The target, a bacterial nucleotidyltransferase: MAQNPDVRWRQRFENFQQALAQLLGAAELARTRPLSKLEQQGLIQAFEFTHELAWNTLKDFLARRGNTARIYGARDATREAFAADLIEDGQIWMKMLESRNATTHTYDEATADRMTQDILTRYVTEFEKLRDTLNKIGAEEGE

The starting design, a 65-residue minibinder: DDDDELEERRESEKAFAAAMLAAFKEMAYDRDFDEDDREVALNMYEKFEKLAEKVLKEKEEEDDD

The site is mostly helical. At one end, target A26, L29, E39 and G42 receive binder F16, with target L38 and Q41 nearby. Target Q45, A46 and F49 form the middle, and Q11, R12, N15 and Q18 make a polar patch at the other end. The binder covers this surface with two helices and the loop between them. All structures and binding effects here are computed, and none is measured.

Step 1 is M20R+D34S. Binder M20, in the first helix, rests on target A46, and D34, in the loop, forms a salt bridge with target R12. The predicted annotation for the pair is strongly affinity-reducing. No reliable bound arrangement emerges, so there are no new contacts to read. Forcing a charged arginine against a small nonpolar residue is a plausible cause, though the two changes are not separated.

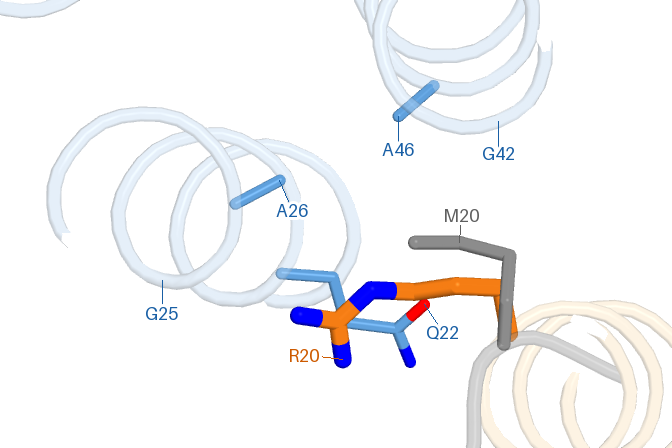
Binder M20R, with the old side chain gray, the new one orange, and target Q22, G25, A26, G42 and A46 blue. Dashes in these pictures mark polar contacts in a single prediction; the description keeps to bonds found in a majority of the models.

Step 2, E13T+F16W+M27L, changes the first helix. E13 hydrogen-bonds to target S36 and touches L38 and E39, F16 sits among target A26, L29, E39 and G42, and M27 meets target F49. Adding these changes should make binding much weaker. The binder cannot be placed with confidence. Tryptophan may be too large for the space, and threonine too short to reach target S36.

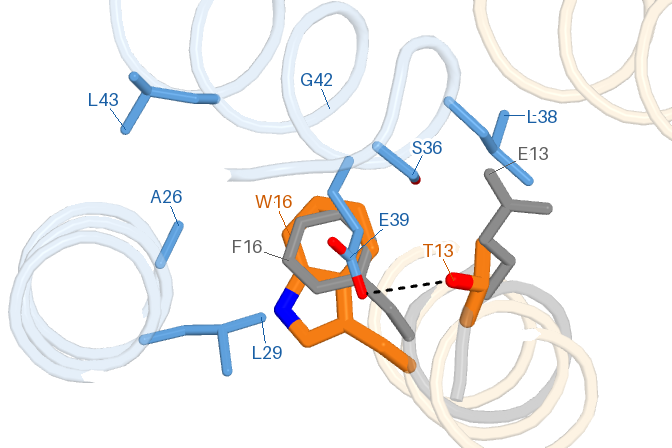
Binder F16W and E13T among target A26, L29, S36, L38, E39 and G42.

Step 3, D37Q+V55Q, changes the second helix. D37 pairs with target R12 and touches L53, while V55 lies against target L38. This binder is predicted to be a comparable hit to the running best, still the starting design. Q37 trades the salt bridge for a hydrogen bond to target N15, and Q55 still touches target L38. One polar interaction may be compensating for the other. Neither change is kept.

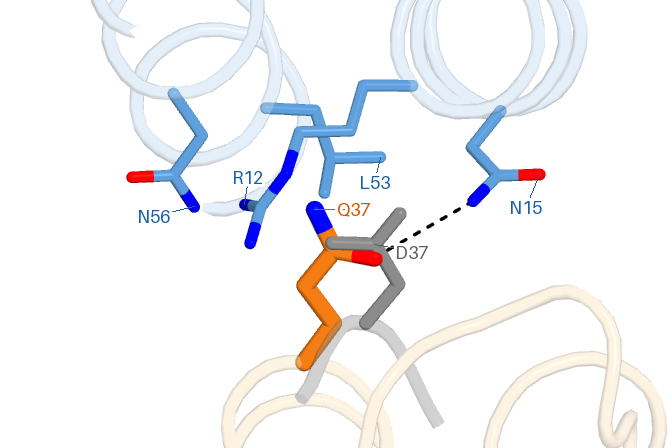
Binder D37Q beside target R12, N15, L53 and N56.

Step 4 is R9A+F24H, both in the first helix. R9 only grazes target S36, whereas F24 lies against target Q45 and F49. The computed annotation is affinity-reducing. A9 just brushes target R33, H24 makes only faint contact with the phenylalanine's partners, and binder K47 leaves target Q45. The smaller, more polar ring probably covers the middle of the site less well.

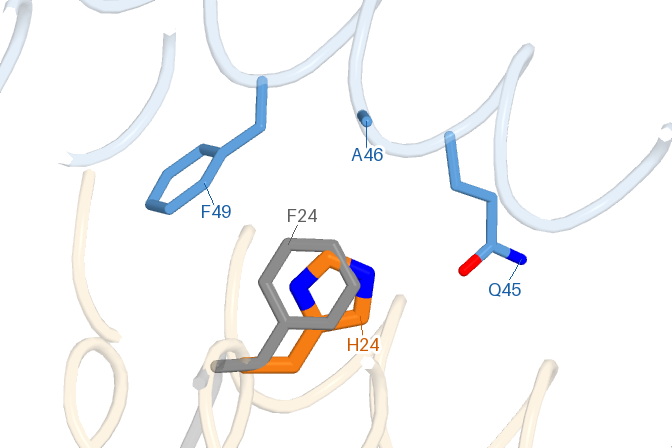
Binder F24H facing target Q45, A46 and F49.

Step 5 is A23E+V55F+E58K. A23, in the first helix, touches target Q22, V55 touches target L38, and E58, late in the second helix, has no lasting partner. Adding these changes should make binding no different. E23 stays on target Q22, F55 reaches target K37 as well as L38, and K58 remains free. These positions seem to have spare room, with little reward for filling it.

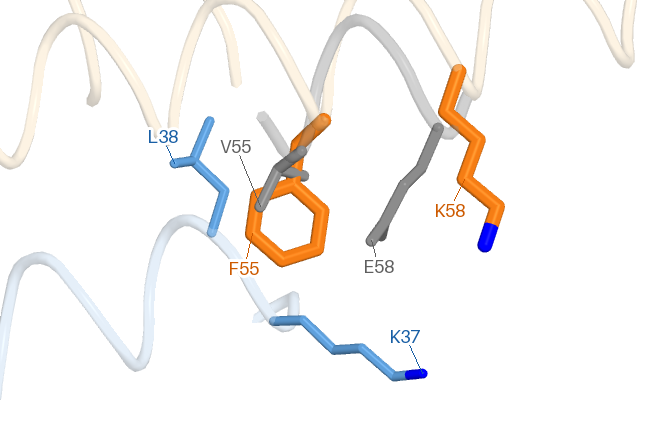
Binder V55F and E58K with target K37 and L38.

Step 6, R9V+A23S, replaces the arginine that skims target S36 and the alanine next to target Q22. The result is modelled as a comparable hit to the running best. V9 has no stable contact and S23 keeps target Q22. The backbone of binder M20 gains a hydrogen bond to that glutamine, and M27 reaches target A19, with no evident benefit. The starting design stays.

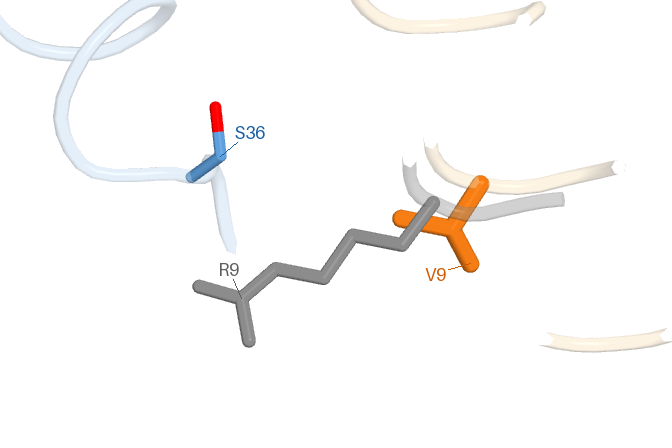
Binder R9V near target S36.

Step 7 is F16K+F33Y+D36S. F16 occupies the patch around target A26 and L29, loop residue F33 lies on target N15 and Q18, and D36 brushes target R12. The predicted annotation is strongly affinity-reducing. The model finds no dependable complex. Burying lysine's charge in a largely nonpolar patch is the likeliest problem, although the other changes may contribute.

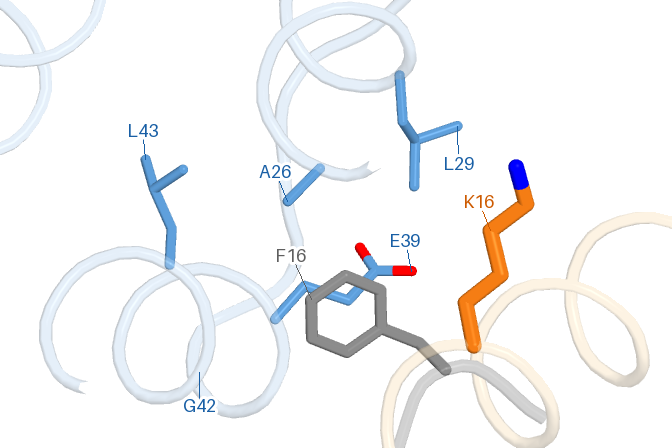
Binder F16K among target A26, L29, E39, G42 and L43.

Step 8, F16L+F24I+F33V, puts aliphatic side chains in place of the rings that meet target A26 and L29, Q45 and F49, and N15 and Q18, respectively. Adding these changes should make binding far weaker. Again the binder has no trustworthy placement. All the replacements are hydrophobic, which suggests that size and flat shape matter at one or more of these positions.

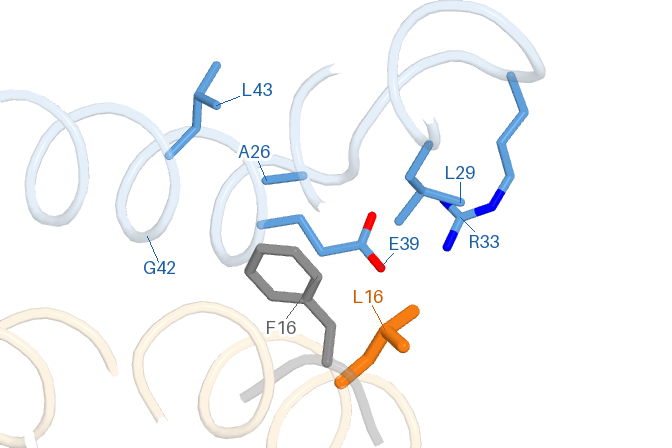
Binder F16L with target A26, L29, R33, E39, G42 and L43.

Step 9 is M27W+F33W+D37E. M27 touches target F49, F33 touches target N15 and Q18, and D37 engages target R12 and L53. This binder is expected to be a weaker hit than the running best. W27 adds target A19, W33 shifts from target Q18 toward F49 and L53, and E37 keeps the salt bridge. Binder F24, however, loses target F49, and M44 loses target E48. The tryptophans may crowd out existing packing.

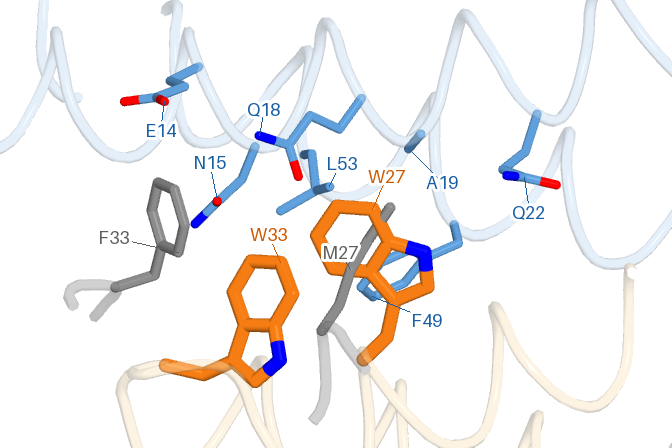
Binder M27W and F33W beside target N15, Q18, A19, F49 and L53.

Step 10 is F16H+F48D. F16 contacts target A26, L29, E39 and G42, and F48, from the second helix, covers target L38, Q41, G42 and Q45. The computed annotation is strongly affinity-reducing. No credible binding mode remains to inspect. Glycine leaves room for rings to lie close to a helix, and polar replacements probably suit that surface poorly, especially a charged aspartate.

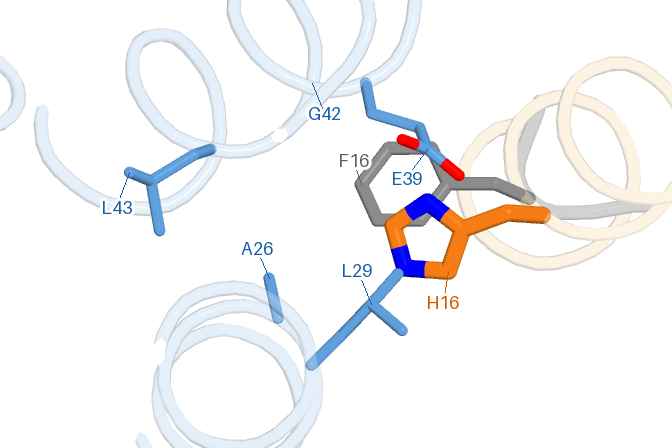
Binder F16H facing target A26, L29, E39, G42 and L43.

Step 11 is D37E+L51T, both in the second helix. D37 pairs with target R12 and touches L53, and L51 leans on target Q41. Adding these changes should make binding much tighter, and this design becomes the running best. E37 retains both partners and adds hydrogen bonds to target N15 and N56. T51 hydrogen-bonds to target Q41 and touches L38, while binder D32 engages target Q11 and N15.

Glutamate's extra methylene appears to let it combine aspartate's salt bridge with the hydrogen bond that glutamine made in step 3. The credit cannot be divided between the changes, and step 9 shows that E37 does not guarantee a gain.

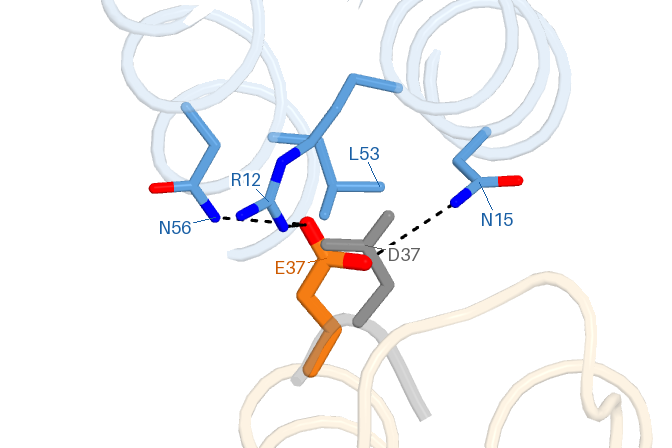
Binder D37E beside target R12, N15, L53 and N56.

Step 12 applies E13D+M27W+V55I to the new running best. E13 contacts target S36, L38 and E39, M27 now lies on target Q18, A19 and F49, and V55 grazes target L38. The prediction is a far weaker hit than the running best. D13 keeps the hydrogen bond to target S36 but sits near the like charge of target E39. W27 adds target Q22, and I55 meets target K37 and L38. Despite gains elsewhere, binder F24, D32 and F33 lose contacts with target Q22, N15 and Q18, respectively. Repulsion and crowding are both possible causes.

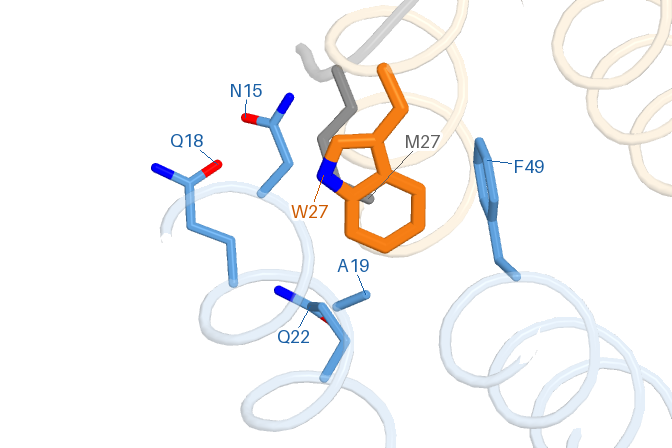
Binder M27W among target N15, Q18, A19, Q22 and F49.

Step 13 is M27W+V55I alone, replacing the same methionine beside target F49 and valine near target L38. The predicted annotation is again strongly affinity-reducing, so the loss does not require E13D. W27 touches target A19, Q22 and F49, and I55 rests on target L38. Binder M20 and F24 both lose target Q22, and F24 also loses target F49. Since position 55 tolerated glutamine and phenylalanine, tryptophan displacing its neighbours is the likelier explanation.

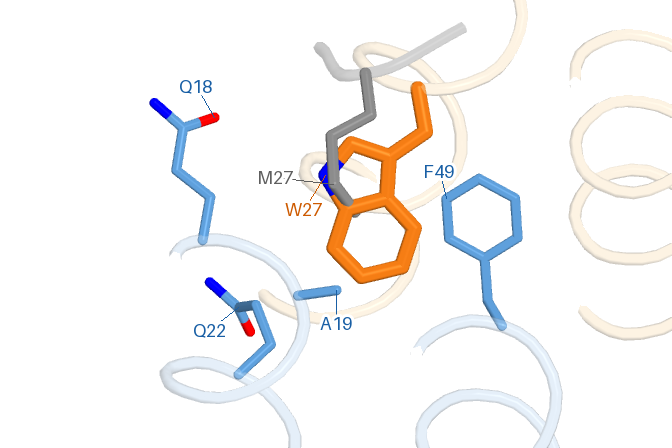
Binder M27W with target Q18, A19, Q22 and F49.

Step 14, D30E+D32E, lengthens two acidic loop residues. D30 skims target Q18, while D32 touches target Q11 and makes a backbone hydrogen bond to target N15. Adding these changes should make binding much weaker. Neither glutamate holds a lasting contact, and binder F33 loses target Q18, although R31 gains a salt bridge to target E14. With charge unchanged, the loop's shape may depend on a shorter side chain at one or both positions.

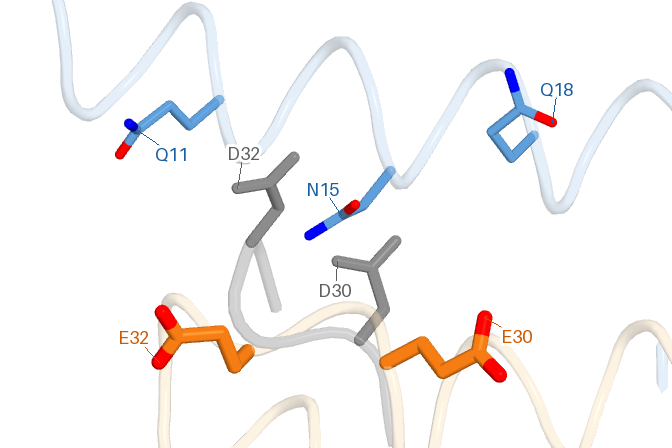
Binder D32E and D30E near target Q11, N15 and Q18.

Step 15 is K14R+D34M+K47R. K14, in the first helix, has no regular partner, D34 pairs with target R12, and K47, in the second helix, touches target Q45. This binder is predicted to be a stronger hit than the running best and replaces it. M34 lies along target R8, Q11 and R12, R47 adds a salt bridge to target E48, and R14 stays free. Methionine may exploit the carbon stems of those polar side chains while binder E37 still pairs with target R12. Either that packing or the new salt bridge could explain the gain.

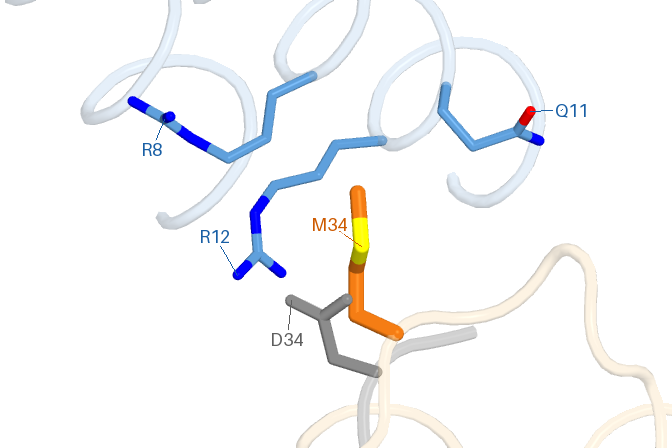
Binder D34M beside target R8, Q11 and R12.

Step 16 is D32N+V40L+L56F. The backbone of D32 hydrogen-bonds to target Q11 and N15. In the second helix, V40 touches target F49 and E52, and L56 touches target L38. The computed annotation is affinity-neutral, and the changes are not kept. Each new residue has the same partners as before, so the extra bulk apparently fits without adding anything.

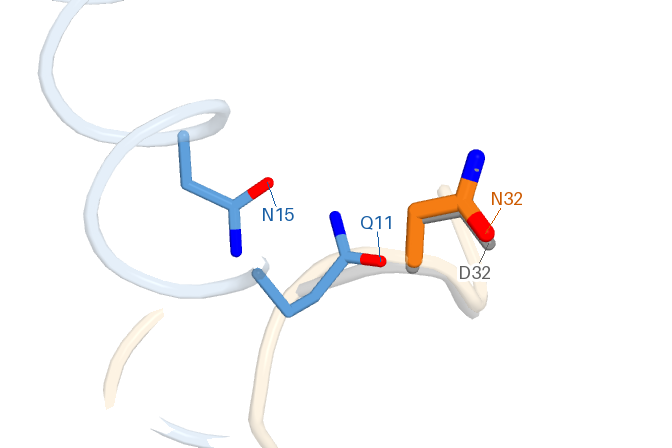
Binder D32N with target Q11 and N15.

Step 17, D32N+L56F, leaves V40 in place and changes only the residues that meet target Q11, N15 and L38. Adding this pair should leave binding about the same. The contacts persist, and comparison with step 16 suggests that V40L matters little. Asparagine is close to aspartate in size, which may be why it preserves the backbone hydrogen bonding lost with glutamate in step 14.

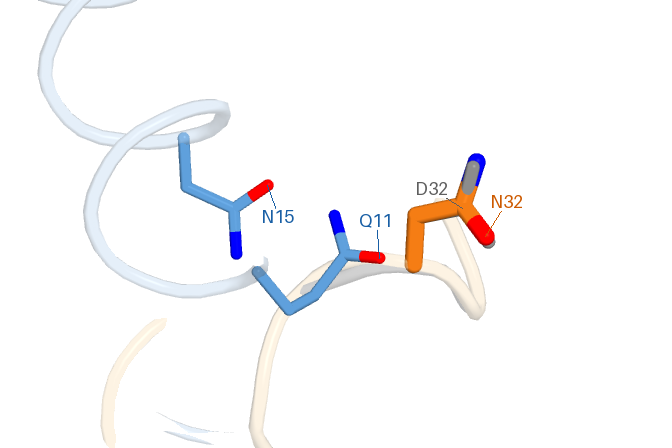
Binder D32N next to target Q11 and N15.

Step 18 is A23T+M27V+T51L. A23 touches target Q22, M27 spans target Q18 and F49, and T51 touches target L38 and hydrogen-bonds to Q41. This binder is modelled as a weaker hit than the running best. T23 keeps its contact, but V27 no longer reaches target Q18, L51 packs without the hydrogen bond, and binder F24 loses target Q22. This fits a useful role for the T51 hydroxyl, though shortening residue 27 could matter as much.

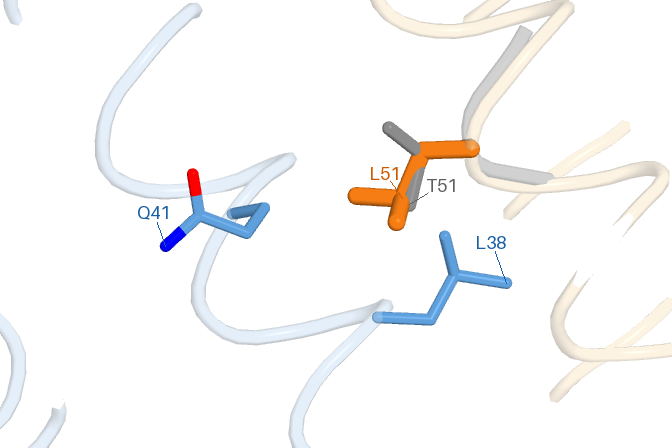
Binder T51L facing target L38 and Q41.

The best design overall comes from step 15 and carries K14R+D34M+D37E+K47R+T51L. It is predicted to bind far better than the start, with a confidently modelled interface.

Its sequence: DDDDELEERRESERAFAAAMLAAFKEMAYDRDFMEDEREVALNMYERFEKTAEKVLKEKEEEDDD

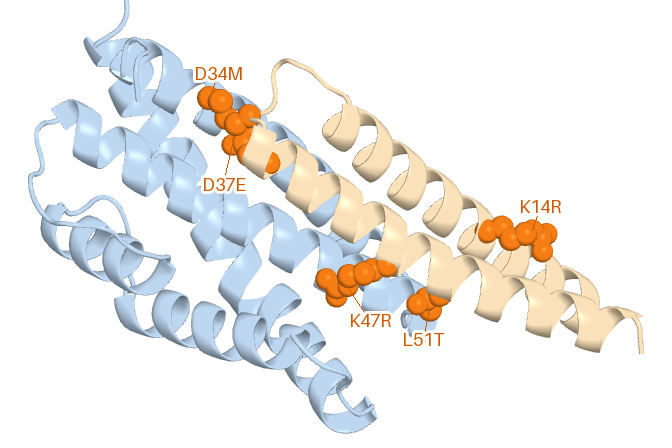
The final complex, with the target pale blue, the binder pale orange, and side chains that differ from the start as orange spheres.

For this target, the predictions favor a hydrophobic centre with polar contacts at its edges. Binder F16 and F48 cover the surface around target G42, with M20 alongside, while F24, M27, F33, V40, A41 and M44 surround target F49. At the polar end, they favor glutamate at binder position 37 to reach target R12 and N15, methionine at 34, and aspartate or asparagine at 32. Elsewhere, the preferred design pairs binder R47 with target E48, T51 with target Q41, and E13 with target S36. Binder positions 9, 23, 40, 55, 56 and 58 accept some variation without predicted gain.

The predictions argue against charge in the hydrophobic centre, replacing the interface phenylalanines, tryptophan at binder position 27, and lengthening the loop aspartates at 30 and 32 together. Because every step combines changes, these preferences for individual positions remain inferences.